# Fitting a minibinder to the helices and loops of a DUF1007 protein

A tyrosine on a loop, near a helical stretch of hydrophobic and acidic residues, marked the binding site on this target, a DUF1007 family protein from Rhodobacterales. All structures and effects described here were computed predictions, and none was checked at the bench.

Target sequence: MTVRMRKGLRAFGLAMAGVAMLSAKPALSHPHVFIDAGVEVIFDAGGQAEALRIEWAYDELFSLVVIEEQGLDPDMDGVLTEAENAAINGFDMEWDADFPGDTYALSGETPLALSRPAESSARYEGGRLISTHLRRFETPVAMTAPLVVQVYDPGFYTSYVIAKATTLTGSPPEGCEAVIYEPDRAAADAILAQALEEYAGEDAEFPAIGAAYAEEVRITCPAP

Starting minibinder, 86 residues: MSESEHLVEVYRLLKPRIEEFKNLDDIREFLRSHGLKLSGSQFFQVIFALWISNPEKPDIFSGFFKDDDSIFRRLLRRVFSLFRFR

Each variant was made from, and compared with, the best design so far, which I call the template. All mutations were in the binder.

## The target's helical stretch

Re: R12M in helix 1, the variant was predicted to bind about as tightly as the template, so it was not kept. Arginine and methionine both rested against target Leu64, suggesting that this contact needed no positive charge.

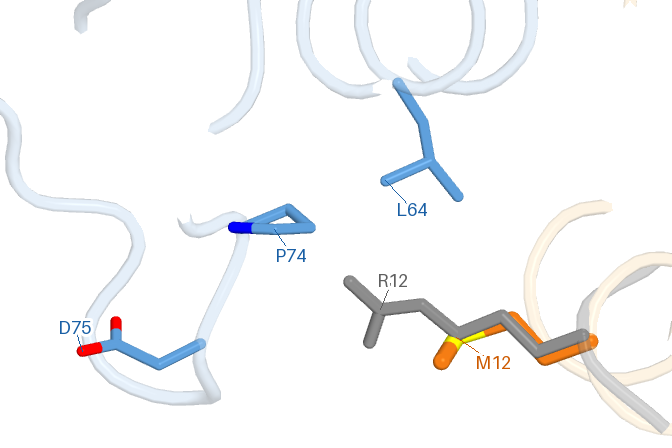
R12M, with the old side chain in gray, the new one in orange, and target Leu64, Pro74 and Asp75 in blue. In every panel, a dashed line is a polar contact in that particular model; the text follows the consensus of the predictions, so the two can differ.

The combination of V8H, I52F, F64I and R78Y left predicted affinity about as it was, and the template stood. In helix 1, His8 hydrogen-bonded to the backbone of target Glu60, a residue the valine had simply touched. Phe52 in helix 3 extended to target Val66, and Ile64 in helix 4 found Leu28. In helix 5, Tyr78 traded arginine's contacts with target aromatics and its Asp102 salt bridge for a hydrogen bond to Gln70. Gains and losses may have cancelled as the binder shifted.

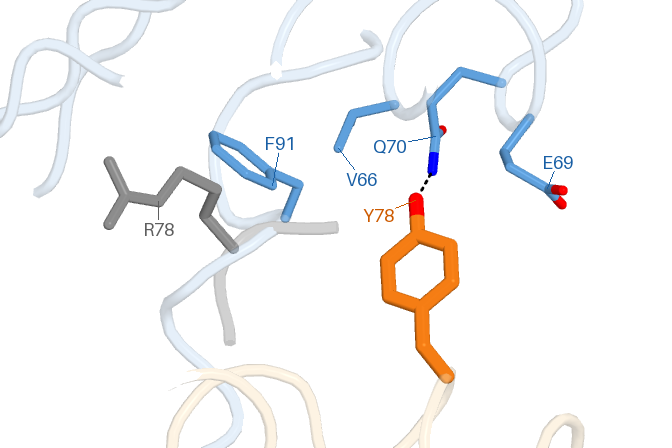
R78Y near target Val66, Glu69, Gln70 and Phe91, with the old binder laid onto the new pose.

Put simply, F83A in helix 5 made the binder stick more tightly in the model, and it became the template. Phenylalanine had lain against target Val65 and Glu69, whereas alanine made no lasting contact. The binder resettled, bringing its Phe48 onto target Phe62 and its Phe65 onto His32. Removing the ring may have allowed a better overall fit.

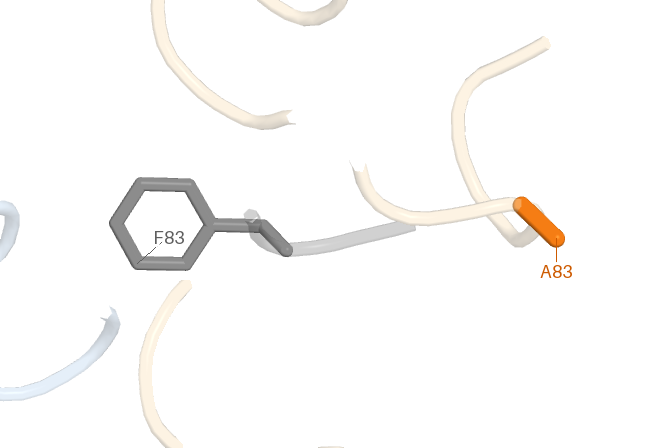
F83A, with the old binder superimposed on the new pose.

## Around the tyrosine loop and the periphery

The variant with D59G, K66R, I71L and R77V was expected to bind less strongly and was dropped. Position 59 in helix 4 stayed off the target, loop residue Arg66 reached target Leu28, and Leu71 in helix 5 preserved isoleucine's contacts with Gly155 and Tyr157. Val77 could not replace arginine's salt bridge to target Asp96, a plausible cost, though not one tested alone.

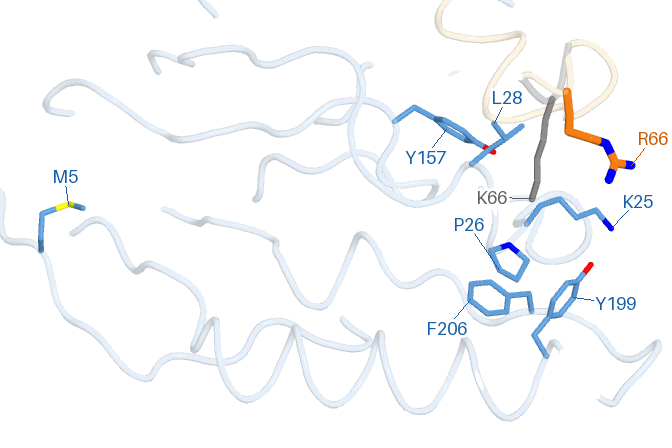
K66R among target residues including Pro26, Leu28 and Tyr157.

As for D25H in helix 2, the model had it binding far more loosely, so Asp25 stayed. Neither side chain made steady contact with the target, and the interface did not explain the drop.

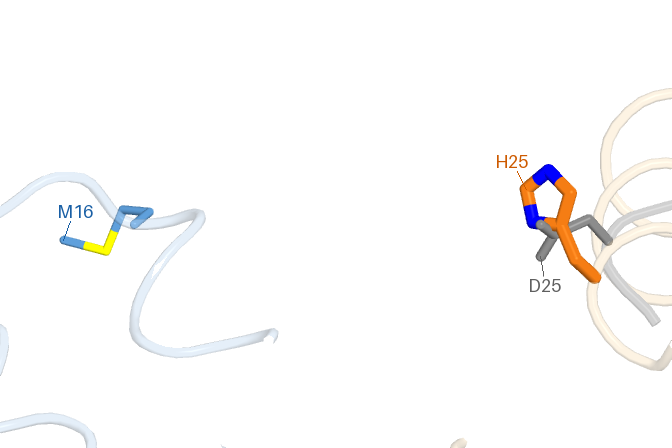
D25H, shown with target Met16.

L82M in helix 5 improved predicted affinity and was carried forward. Leucine had only grazed target Glu69, and methionine had no consistent partner. Binder Val8 gained contact with target Leu61, so the benefit may have been indirect.

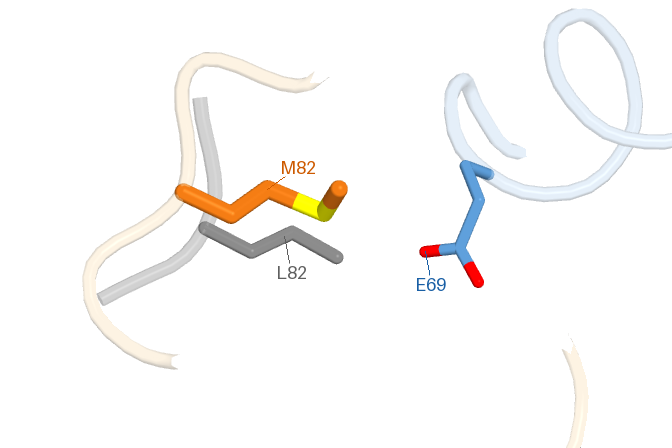
L82M, shown with target Glu69.

## The histidine loop and the hydrophobic patch

Together, F44L, F65H, K66M and D68E made the modelled binder stick much less tightly, and all were discarded. Phe44 in helix 3 had covered target Ala27, Leu28 and His32, but leucine only brushed Leu28. In the binder's loop, His65 lost phenylalanine's contact with target His32, Met66 lost lysine's hydrogen bond to the Asp203 backbone, and Glu68 found no partner. No single mutation could be blamed.

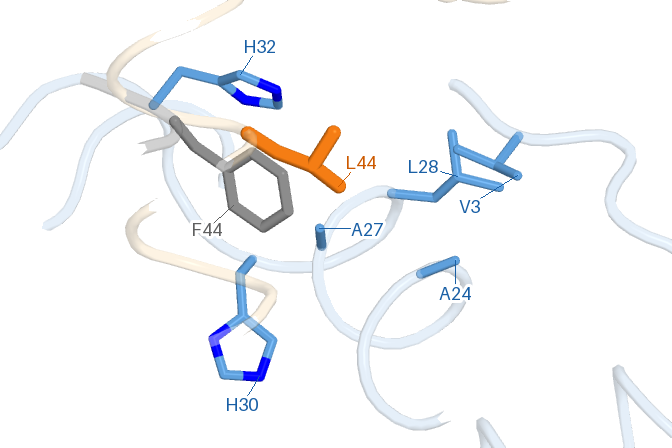
F44L near target Ala27, Leu28, His30 and His32.

The F80L variant was predicted to bind far less strongly, so Phe80 remained in helix 5. Its ring had spanned target Phe62, Val65, Val66 and Glu69. Leucine held none of these contacts, and the binder moved. Hydrophobicity alone was apparently no substitute for phenylalanine's shape.

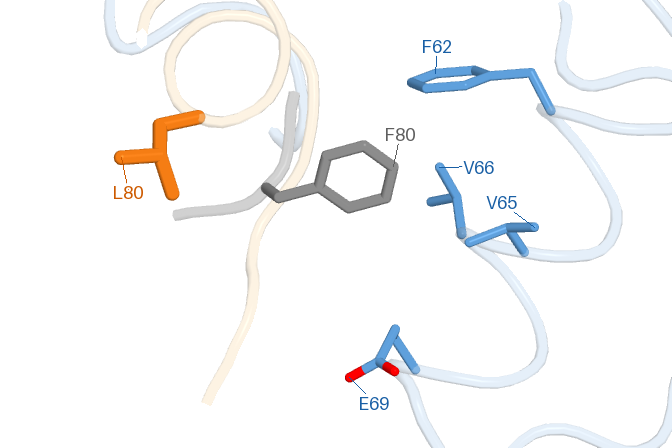
F80L with target Phe62, Val65, Val66 and Glu69.

Re: F44D, F65I, R77K and F80Y, this variant bound more loosely in the model and was set aside. Asp44 only skimmed target His30 and His32, Ile65 lost His32, and Lys77 moved the salt bridge from Asp96 to Asp98. Tyr80 left the hydrophobic patch just as leucine had. Its hydroxyl may have fitted poorly there, although the other mutations clouded that reading.

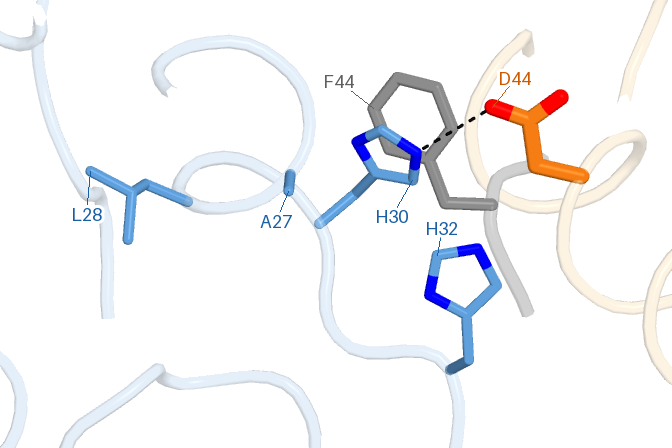
F44D beside target Ala27, Leu28, His30 and His32.

The set L7K, Y11F, F72M and R74E greatly weakened predicted affinity and was not kept. In helix 1, Lys7 made fuller contact with target Leu61, but Phe11 lacked the hydroxyl that had hydrogen-bonded to Glu68. In helix 5, Met72 lost the ring contact with target Tyr157. Glu74 gave up arginine's contacts with target Asp96 and Phe99 and sat near Asp153, where the like charges probably repelled.

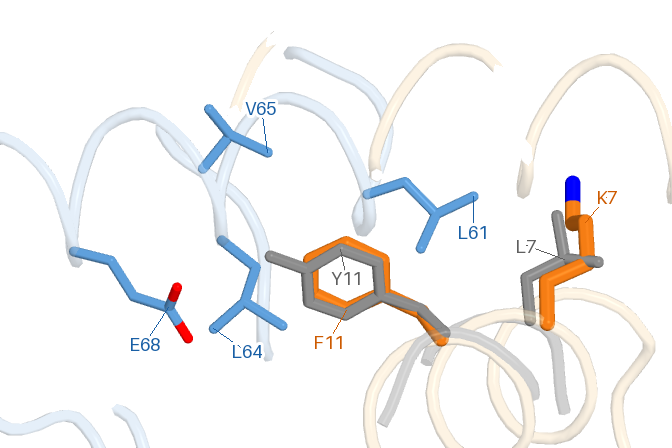
Y11F and L7K with target Leu61, Leu64, Val65 and Glu68.

In short, S41V, F44D, L75F and S81K made the binder stick more tightly in the prediction, giving a new template. In helix 3, Val41 settled against target His30, while Asp44 exchanged phenylalanine's packing for a hydrogen bond to that histidine. In helix 5, Phe75 engaged target His32, Val33 and Tyr157, where leucine had made only glancing contacts. Lys81 added a salt bridge to target Asp96 that serine could not form. F44D had also appeared in a losing variant, so the credit belonged to the set.

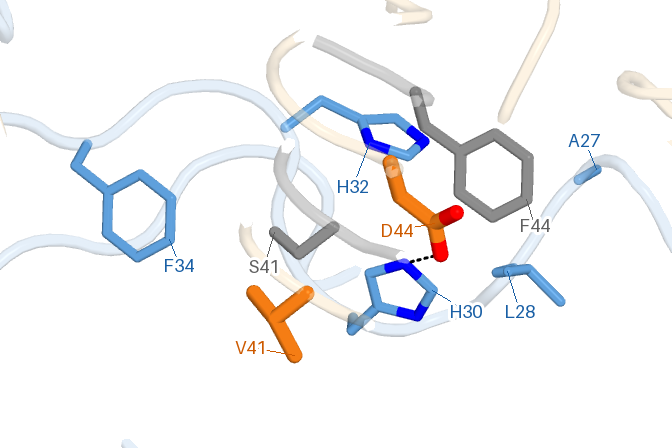
F44D and S41V near target His30, His32 and Phe34.

## Helix 3 and the rim of the site

The G40E variant was expected to bind about as strongly as the template, which stayed unchanged. Glycine in helix 3 had no steady partner, and glutamate hardly reached target Ser29, probably too little contact to matter.

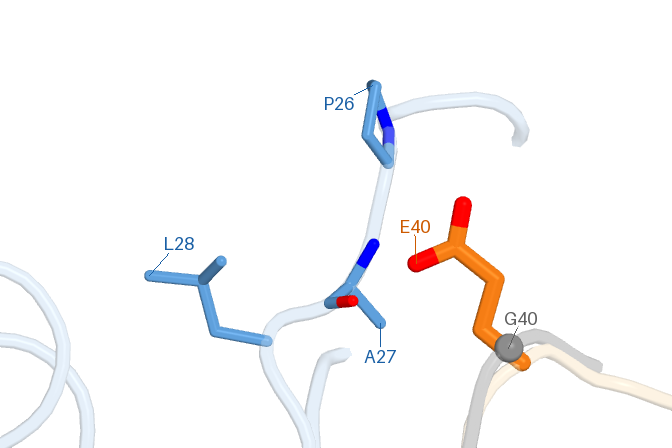
G40E with target Pro26, Ala27 and Leu28.

With S53A, F65I, A83V and R84G, the binder was predicted to bind much like the template, and the set was not adopted. Ser53 in helix 3 and loop residues Phe65 and Arg84 were only marginal contacts in this template, and their replacements added nothing. Val83 reached target Val66 as well as Glu69, but binder Ile52 lost target Phe62, perhaps an even trade.

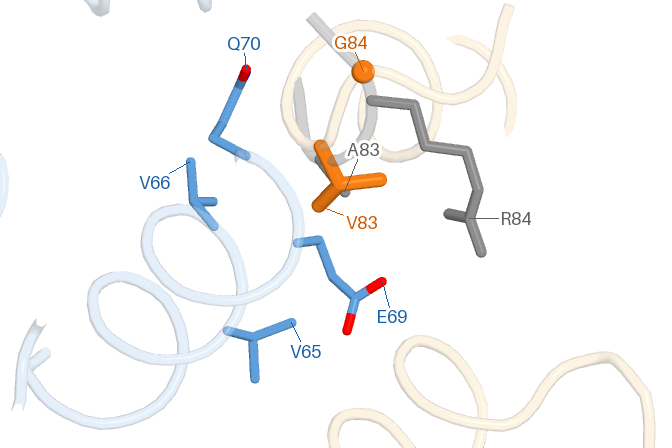
A83V and R84G near target Val65, Val66, Glu69 and Gln70.

Taken together, F48L, I52L, I71A and R84G improved computed affinity and entered the template. In helix 3, Leu48 kept phenylalanine's contact with target His32 and added Phe62, while Leu52 retained Phe62 and Val65. Ala71 largely withdrew from target Tyr157, and Gly84 remained peripheral. Binder Val41 gained target Phe34, and binder Asp44 and Gln45 closed onto His32, suggesting that helix 3 had seated better.

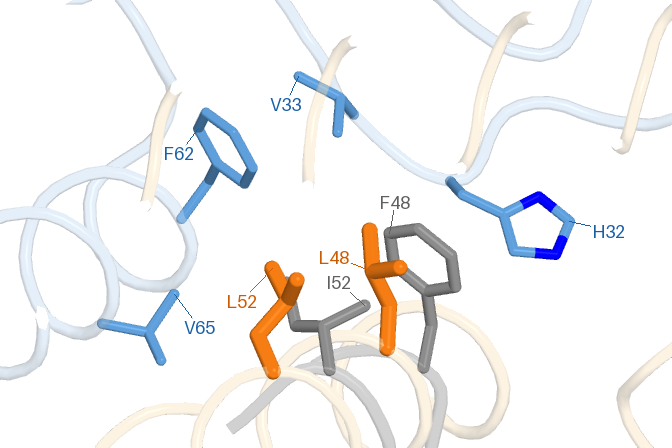
I52L and F48L with target His32, Val33, Phe62 and Val65.

The D69E variant was predicted to bind less strongly, so Asp69 stayed in the binder's loop. Both acids hydrogen-bonded to target Tyr157, but binder Ala49 lost target Val65. The longer side chain may have disturbed the fit, though the contacts offered little explanation.

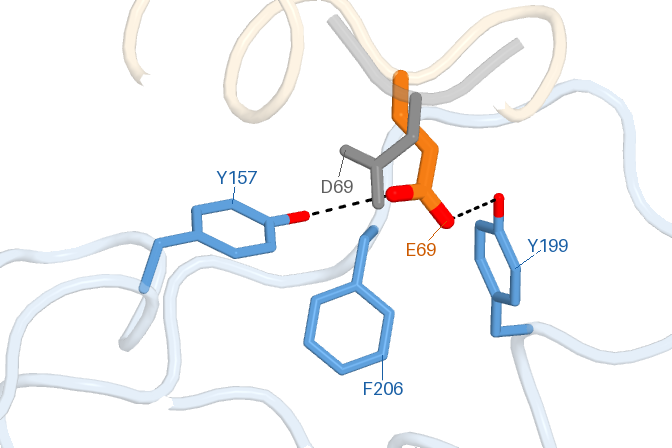
D69E with target Tyr157, Tyr199 and Phe206.

## The interface as a whole

The best design carried S41V, F44D, F48L, I52L, I71A, L75F, S81K, L82M, F83A and R84G. It was predicted to bind far better than the starting design, with a confidently modelled interface.

Final sequence: MSESEHLVEVYRLLKPRIEEFKNLDDIREFLRSHGLKLSGVQFDQVILALWLSNPEKPDIFSGFFKDDDSAFRRFLRRVFKMAGFR

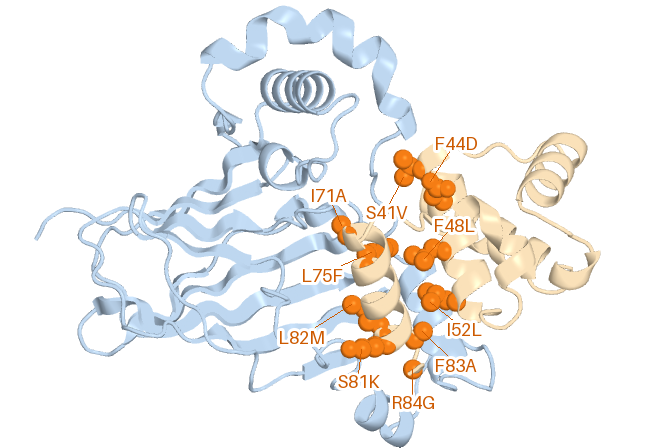
The final complex, with the target in pale blue, the binder in pale orange and the mutated side chains as orange spheres.

The predictions favored hydrophobic cover for target Leu61, Phe62, Leu64 and Val65, supplied by binder Val8, Tyr11, Leu48, Ala49 and Leu52. Binder Met82 ended up among target Tyr58, Phe62 and Phe91. Aromatic rings at binder positions 72 and 75 bridged target His32 and Tyr157, while aspartates at 44 and 69 hydrogen-bonded to His30 and Tyr157, respectively. The target's acids suited hydrogen-bond donors and positive charges: binder Tyr11 and Lys15 for Glu68, Arg77 and Lys81 for Asp96, and Arg86 for Glu94.

The models preferred a small residue to phenylalanine at binder position 83. They disfavored D25H, F80L and D69E individually, even though neither Asp25 nor Phe80 was a steady contact in the final complex. More tentatively, since these changes came in groups, they argued against removing the Tyr11 hydroxyl, replacing Arg77 or placing an acid at position 74.